# Side-chain swaps in a nanobody against ketohydroxyglutarate aldolase

The nanobody covered a surface formed mainly by the β-strands of this Pseudonocardiaceae ketohydroxyglutarate aldolase sequence, along with a short helical stretch and part of a loop. Nonpolar side chains lay there among polar and charged ones. All structures and outcomes here came from computed models of the interface, and no affinity was measured.

Target sequence: MTHRILVTLDDTGLSHLDKVVADLREAGMRIEQVIEPVGTITGSAPEEALAAVQEVEGVDYVEPEQAPYQLPDPDSDIQ

Starting nanobody: QVQLVESGGGLVQAGGSLRLSCAASGRTSGILFTAWFRQAPGKEREFVAAVFSSGSTSYADSVKGRFTISRDNAKNTVFLQMNSLKPEDTAVYYCAALSWYTSSDRYPSYLYWGQGTQVTVSS

The predicted pose of the binder on its target:
């Protein structure tokens, strides 16, 4: 299963952005956008790659897209 | 698909405080982070602070300890509390939000921008 993910970078990752991008790709992440000013990279990865993505040096945390059924949506009648 | 409206800008003396607001509407459930940027005349737009859907925050070094970003999920509003303001903080402050929900299938996410609010700090 492939997950849409957001990866945030710590200060080390921001200082070595090209290396972090290369390491994320090696870990199995497909990179869609790099938003350098915010220190954020978006893309996708298979479920089995998420642990390796998290372990890349310079990665602060990895946030997968949450399924809508788990979060209250302002457009729904349930909080 | 996401609309952002900034407010709270104005004129303040150095050492003073202001609180900026960014109200989000539309498909806000897909927002991954909301961030503040600023642009002074003749300078490039620079990052100020961000709050992520997880609740994590990030700050530019120039504002750490003086500015606080926070989020009120019930109102879909993000705030920037700016304390100990300096003349070099003078800029147009922009709210931006990254969202999973876009109108284009070529991009998994899209960065939406507000119109900006002026902050002027006099010495």
């Amino acid at each position: 299963m492939t997950h849409r993910i957001l990866v945030t970078l710590d200060d080390t990752g921001l200082s070595h952005l090209d290396k972090v991008v290369a390491d994320l790709r090696e870990a199995g992440m497909r990179i869609e956008q790099v938003i350098e000013p915010v220190g954020t990279i978006t893309g996708s990865a298979p479920e089995e790659a998420l642990a390796a993505v998290q372990e890349v040096e310079g990665v602060d945390y990895v946030e997968p897209e949450q399924a809508p059924y788990q979060l209250p949506d302002p457009d729904s009648d349930i909080q | 698909q996401v609309q952002l409206v900034e407010s709270g800008g104005g004129l303040v003396q150095a050492g003073g405080s202001l609180r900026l607001s960014c109200a989000a509407s539309g498909r806000t459930s897909g927002i991954l982070f909301t961030a503040w940027f600023r642009q002074a005349p003749g300078k490039e737009r620079e990052f100020v602070a961000a709050v992520f859907s997880s609740g994590s925050t990030s700050y530019a070094d120039s504002v750490k300890g003086r500015f606080t970003i926070s989020r009120d999920n019930a109102k879909n509003t993000v705030f920037l509390q700016m304390n100990s303001l300096k003349p070099e903080d003078t800029a147009v402050y922009y709210c931006a939000a990254l969202s999973w929900y876009t109108s284009s299938d070529r991009y998994p996410s899209y960065l939406y921008w507000g119109q900006g609010t002026q902050v002027t700090v006099s010495s």

Residues are numbered sequentially along each chain, without an antibody numbering scheme. Each design was built on and compared with the reference, the best design up to that point.

## Phe33Leu and Pro108Tyr

With Phe33Leu and Pro108Tyr, the design scored below the starting nanobody. Phe33 in CDR1 had rested on the target's Ile35, Val38 and Thr40, while Pro108 in CDR3 had touched target Glu32 and made a backbone hydrogen bond to target Arg4. The variant could not be placed reliably. Leucine may have covered the nonpolar patch less well, but the swaps could not be separated.

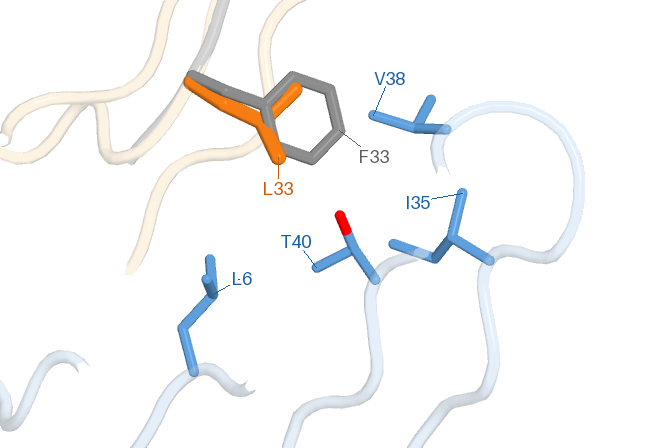
Phe33Leu overlaid on the earlier pose near target Leu6, Ile35, Val38 and Thr40, with the old side chain gray, the new one orange and target residues blue. Throughout, dashed lines are the polar contacts of just the one model drawn; a bond that most other predictions lack is treated as absent in the text.

## Phe33Pro and Ser56Phe

Computed binding went down with Phe33Pro and Ser56Phe. Proline removed the aromatic ring at position 33 and restricted the CDR1 backbone, while phenylalanine added bulk in CDR2, where Ser56 had only grazed target Tyr61. Either could have been responsible, and the model gave no dependable arrangement to inspect.

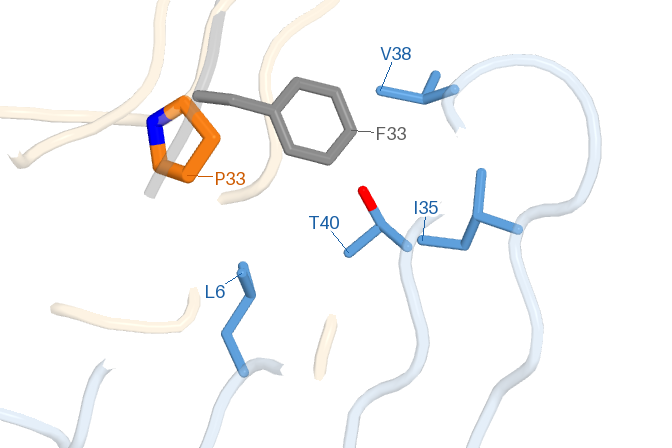
Phe33Pro overlaid on the earlier pose beside target Leu6, Ile35, Val38 and Thr40.

## Ser29Tyr and Phe33Val

Ser29Tyr with Phe33Val was predicted to diminish binding, and the binder's placement became uncertain. Ser29 in CDR1 had made no regular contact with the target, so suspicion fell on valine, which is nonpolar but probably too short to span the target's Ile35, Val38 and Thr40.

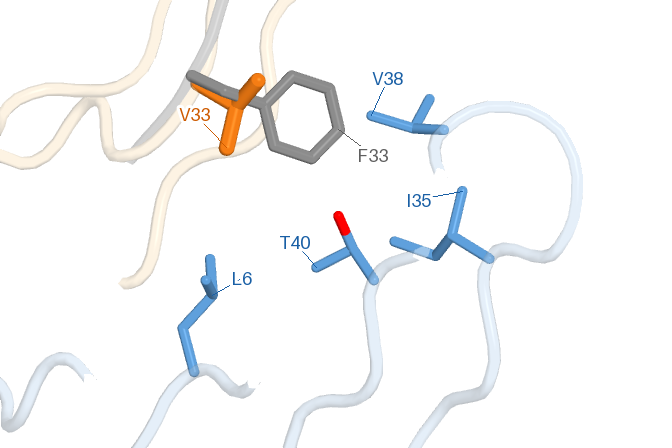
Phe33Val on the earlier pose, with target Leu6, Ile35, Val38 and Thr40.

## Phe52Ala and Ser54Gly

The CDR2 pair Phe52Ala and Ser54Gly scored below the reference. Phe52 had leaned against target Thr8 and Val38, and Ser54 had hydrogen-bonded to target Tyr61. Removing both the ring and the hydroxyl plausibly left the loop little to grip with, although the variant's contacts could not be established.

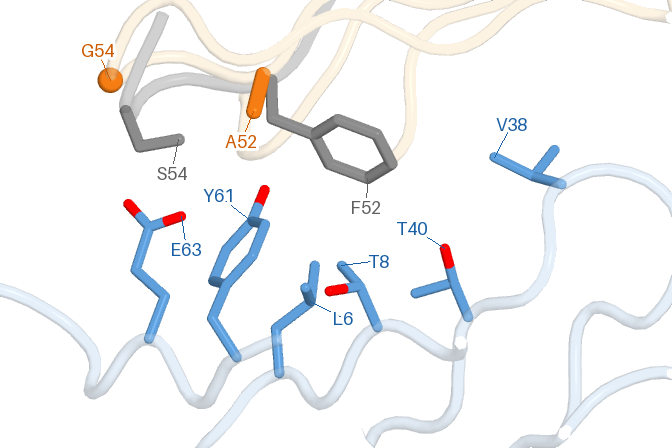
Phe52Ala and Ser54Gly overlaid on the earlier pose near target Thr8, Val38 and Tyr61.

## Ser54Asn and Tyr107Pro

Computed binding went up with Ser54Asn and Tyr107Pro, and both were carried into the new reference. Asn54 lay against target Tyr61, where serine had made a hydrogen bond. Position 107 in CDR3 had no lasting target contact before or after. The binder shifted, and the backbone bond to target Arg4 passed from its Trp100 to its Tyr101. Proline may have favored a useful loop shape, but the contacts did not clearly explain the gain.

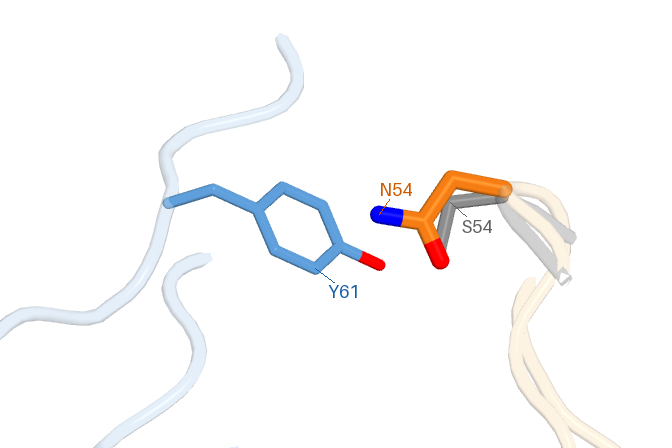
Ser54Asn beside target Tyr61, with the old binder overlaid on the new pose.

## Phe33Trp and Leu98Asn

Phe33Trp with Leu98Asn scored far below the reference and yielded no trustworthy placement. Both original side chains had touched target Ile35, with Leu98 reaching it from CDR3. Tryptophan may have been too large for the space, or asparagine may have brought a polar amide against a surface that offered it no hydrogen bond.

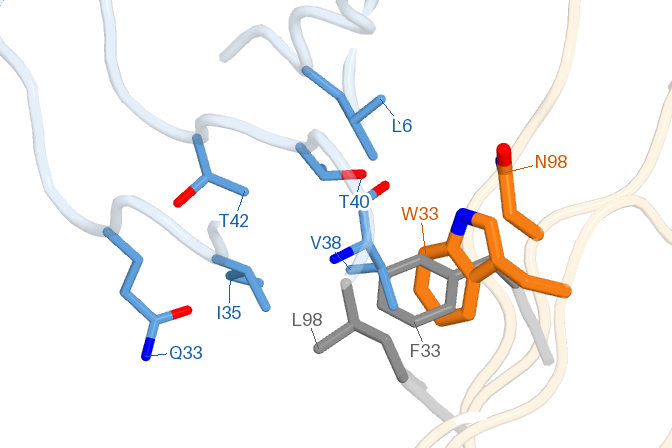
Phe33Trp and Leu98Asn near target Ile35, Val38 and Thr40.

## Ser53Phe and Ser56Asp

Ser53Phe and Ser56Asp were together predicted to diminish binding. In CDR2, Ser53 had hydrogen-bonded to target Glu63, whereas phenylalanine merely pressed against it. Asp56, like serine, hardly reached target Tyr61. Depriving a carboxylate of its hydrogen-bond donor was a likely cost, and adding negative charge near this acidic part of the target may have been another.

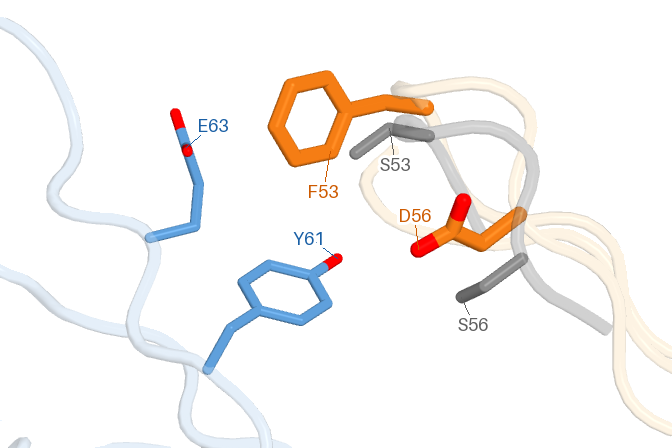
Ser53Phe and Ser56Asp with target Tyr61 and Glu63.

## Tyr101Asp and Arg106Ser

The CDR3 swaps Tyr101Asp and Arg106Ser sent computed binding down. Asp101 kept the backbone hydrogen bond to target Arg4 but formed no salt bridge with it, and neither residue at position 106 engaged the target consistently. The contacts left the decline unexplained.

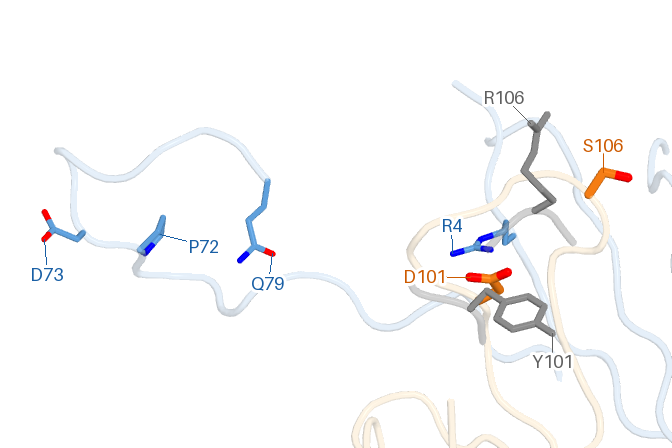
Tyr101Asp and Arg106Ser with target Arg4, Pro72, Asp73 and Gln79.

## Asn54Phe, Tyr101Asn and Ser109Asn

The design combining Asn54Phe, Tyr101Asn and Ser109Asn scored below the reference. The binder moved, and Phe54 met target Leu6 and Glu63 instead of Tyr61. In CDR3, Asn109 kept serine's hydrogen bond to target Gln33 and added one to target Thr42. However, Asn101 lost the backbone bond to target Arg4, and the binder's Ser53 lost its bond to target Glu63. Those losses may have outweighed the new contacts.

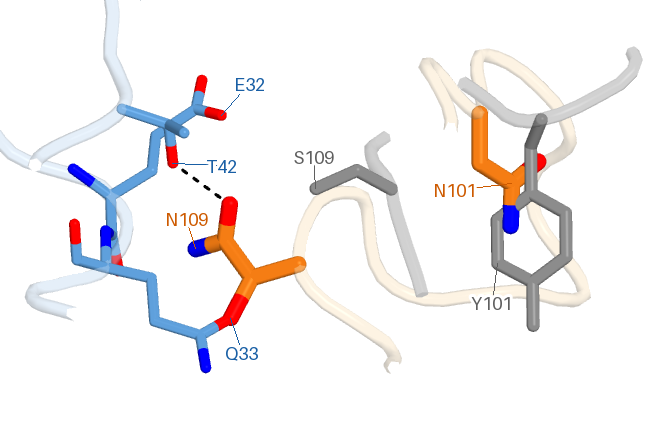
Ser109Asn and Tyr101Asn with target Glu32, Gln33 and Thr42, the old binder overlaid on the new pose.

## Arg106Asp and Pro108Tyr

Computed binding held about level with Arg106Asp and Pro108Tyr, and neither was kept. Position 106 still had no stable partner. Tyr108 preserved proline's contacts with target Arg4 and Glu32, added a backbone bond to Glu32 and reached target Gly43, while the binder's Asn54 gained a hydrogen bond to target Tyr61. The extra contacts brought no net benefit. Tyrosine's tolerance here did suggest that Phe33Leu had been the problem in the first design, although the backgrounds differed.

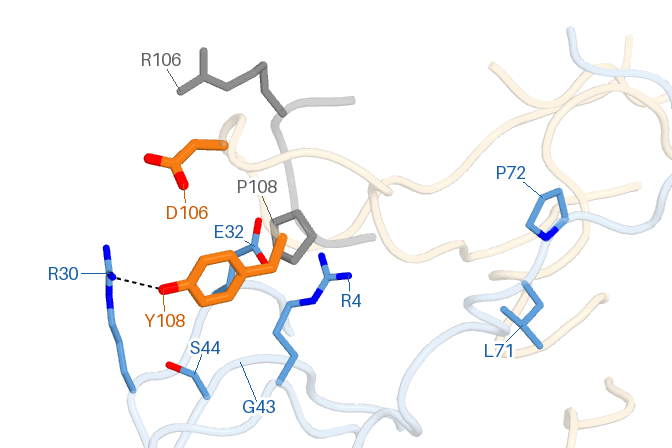
Pro108Tyr and Arg106Asp near target Arg4, Glu32 and Gly43.

## Phe52Ala and Arg106Gly

Phe52Ala with Arg106Gly was predicted to diminish binding sharply. As in the earlier design with Ala52, no convincing complex emerged. Arg106 had lacked a regular target contact, which pointed to the missing Phe52 ring as the likelier cause, though glycine could also have loosened CDR3.

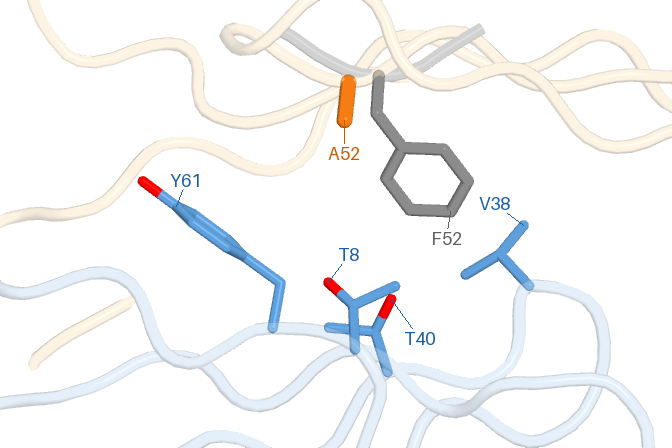
Phe52Ala with target Thr8, Val38, Thr40 and Tyr61.

## Leu32Tyr and Phe52Trp

Computed binding went down steeply with Leu32Tyr and Phe52Trp, and the binder's position was left unresolved. Its Leu32, in CDR1, had touched target Leu6, and both swaps enlarged side chains already in contact, so crowding was plausible. Together with the alanine designs, this suggested that position 52 suited a ring of phenylalanine's size, though it was never changed alone.

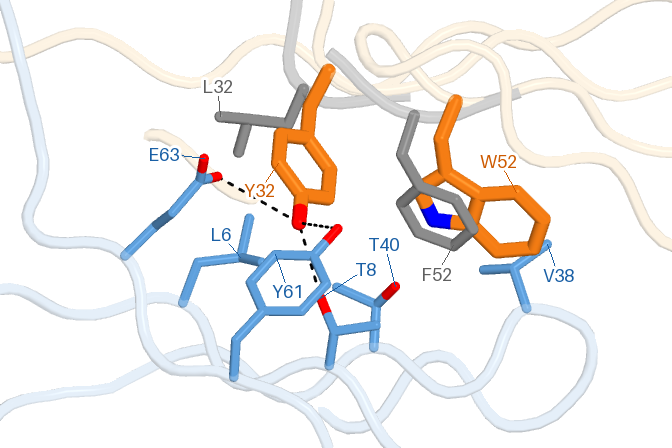
Leu32Tyr and Phe52Trp near target Leu6, Thr8, Val38 and Thr40.

## Phe33Asn, Ala50Val and Ser103Asp

Phe33Asn, Ala50Val and Ser103Asp together scored far below the reference, with no reliable model of the complex. Asparagine put a small polar group where the ring had covered the target's nonpolar patch, a probable mismatch. Valine also added bulk in CDR2, where Ala50 had just brushed target Val38. Ser103 in CDR3 had made no persistent contact.

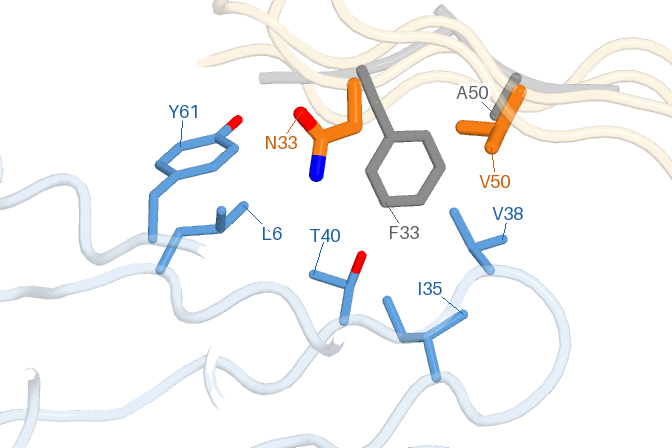
Phe33Asn and Ala50Val overlaid on the earlier pose near target Ile35, Val38 and Thr40.

## Pro107Tyr and Tyr110Glu

Pro107Tyr and Tyr110Glu lowered computed binding. Neither CDR3 position held a target contact before or after, yet the binder shifted and its Phe52 picked up target Thr40. The backbone bond to target Arg4 returned from Tyr101 to Trp100, undoing the switch seen when Pro107 was introduced. This supported a role for proline in shaping the loop, although Glu110 could also have contributed.

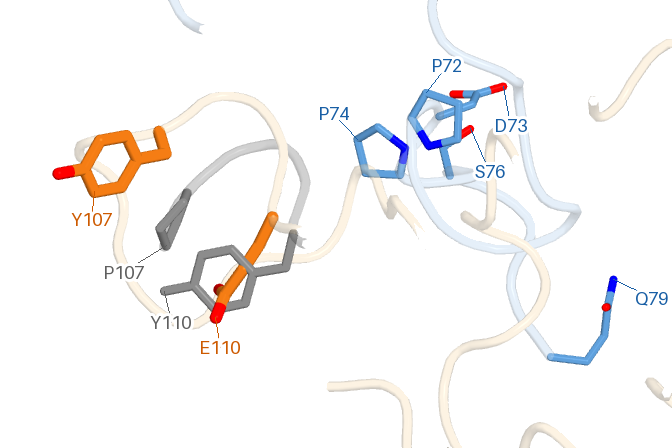
Pro107Tyr and Tyr110Glu with target Pro72, Asp73, Pro74, Ser76 and Gln79.

## Arg106Leu and Ser109Asp

A large drop in computed binding followed Arg106Leu and Ser109Asp. Leu106 found no steady partner, and Asp109 touched target Gln33 without serine's hydrogen bond. As the binder shifted, its Phe52 gained contact with target Thr40, but Leu98 left target Ile35, and both Tyr101 and Pro108 lost their backbone bonds to target Arg4. Since uncharged asparagine had kept the Gln33 bond, aspartate's charge near target Glu32, or its inability to donate a hydrogen bond, may have unsettled CDR3.

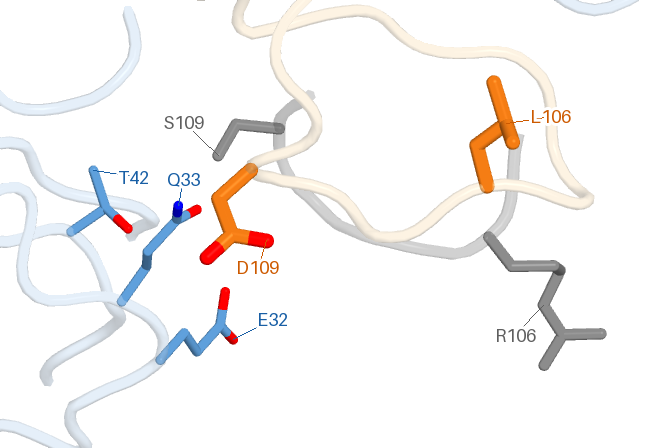
Ser109Asp and Arg106Leu with target Glu32, Gln33 and Thr42, the old binder overlaid on the new pose.

## Ser58Lys and Thr102Asp

Ser58Lys with Thr102Asp was predicted to boost binding, and this design became the reference. Neither original residue had engaged the target consistently. Lys58 reached from CDR2 to hydrogen-bond with the backbone of target Leu9, Val38 and Gly39, where carbonyl oxygens would suit its positive tip. Asp102 in CDR3 formed a salt bridge with target Arg4. Both extended the interface with complementary chemistry, and their individual shares remained unknown.

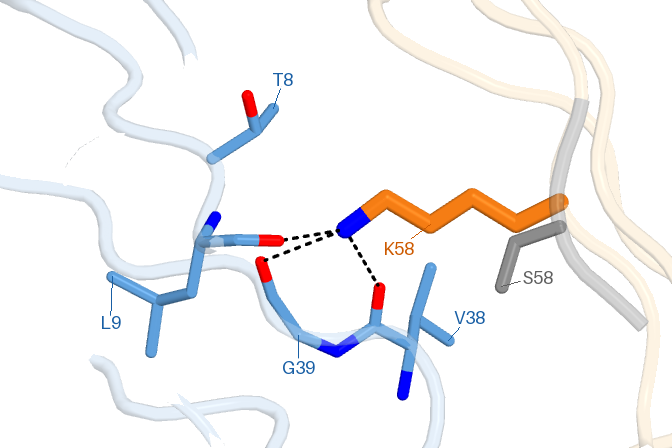
Ser58Lys with target Thr8, Leu9, Val38 and Gly39.

## Phe33Tyr, Ser56Arg and Tyr101Val

The design with Phe33Tyr, Ser56Arg and Tyr101Val scored above the reference, and all three were kept. Tyr33 stayed against target Val38 and Thr40, traded Ile35 for Leu6 and hydrogen-bonded to Thr40. Unlike the earlier replacements there, it preserved the six-membered ring while adding a hydroxyl. Arg56 lay along target Tyr61 and formed a salt bridge with target Asp60, offering reach and a positive charge that serine, phenylalanine and aspartate lacked. Val101 retained the backbone bond to target Arg4.

Nearby, target Leu6 lost the binder's Leu32 and gained its Phe52, which moved off target Thr8 and Val38. The new polar interactions plausibly drove the gain, but no swap was isolated.

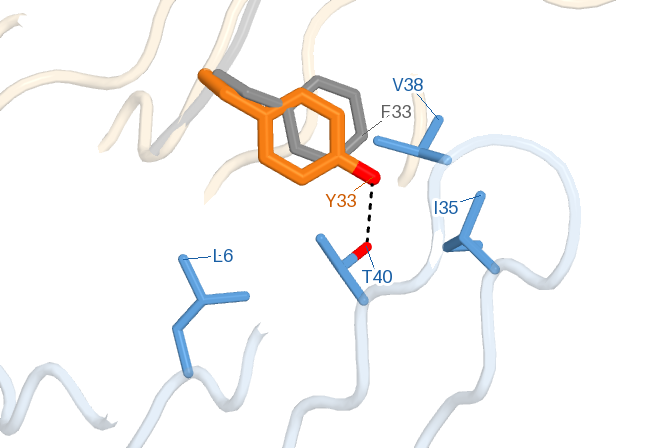
Phe33Tyr with target Leu6, Ile35, Val38 and Thr40.

## The resulting nanobody

The best design overall carried Phe33Tyr, Ser54Asn, Ser56Arg, Ser58Lys, Tyr101Val, Thr102Asp and Tyr107Pro. It scored far above the starting nanobody, and its interface was predicted with confidence.

Final sequence: QVQLVESGGGLVQAGGSLRLSCAASGRTSGILYTAWFRQAPGKEREFVAAVFSNGRTKYADSVKGRFTISRDNAKNTVFLQMNSLKPEDTAVYYCAALSWVDSSDRPPSYLYWGQGTQVTVSS

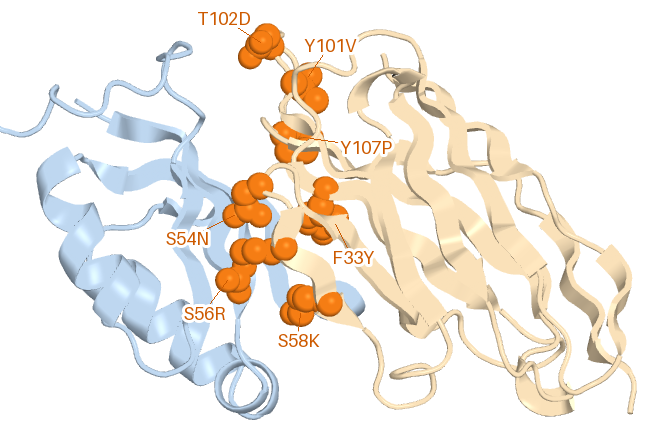
The whole final complex, with the target pale blue, the binder pale orange and side chains that differ from the start as orange spheres.

## What the predictions favored on this target

The predictions favored aromatic cover for the target's nonpolar center. In the final model, the binder's Tyr33 and Phe52 shared target Leu6 and Thr40, framework Phe37 and Phe47 covered target Pro37 and Val38, and the binder's Leu111 met target Ile35. Its Trp100 lay across target Arg4, Ile5, Thr42 and Glu65. Every design with a smaller residue or tryptophan at binder position 33 or 52 scored below its reference, though always alongside other swaps.

Around that center, the models favored matched polar groups. CDR2 supplied a small hydrogen-bond donor, Ser53, for target Glu63 and an amide, Asn54, for target Tyr61. Its long, positive Arg56 and Lys58 reached target Asp60 and the backbone of target Leu9 and Val38, respectively. In CDR3, target Arg4 took a backbone bond from Val101 and a salt bridge from Asp102, although that aspartate also sat near the like charge of target Glu65. Uncharged Ser109 bonded to target Gln33 and Thr42, and Pro107 may have helped shape the loop.

The predictions argued against resizing the central rings, replacing Ser53 with a nonpolar ring, placing aspartate at binder position 56 or 109, and disturbing the CDR3 backbone bonds to target Arg4.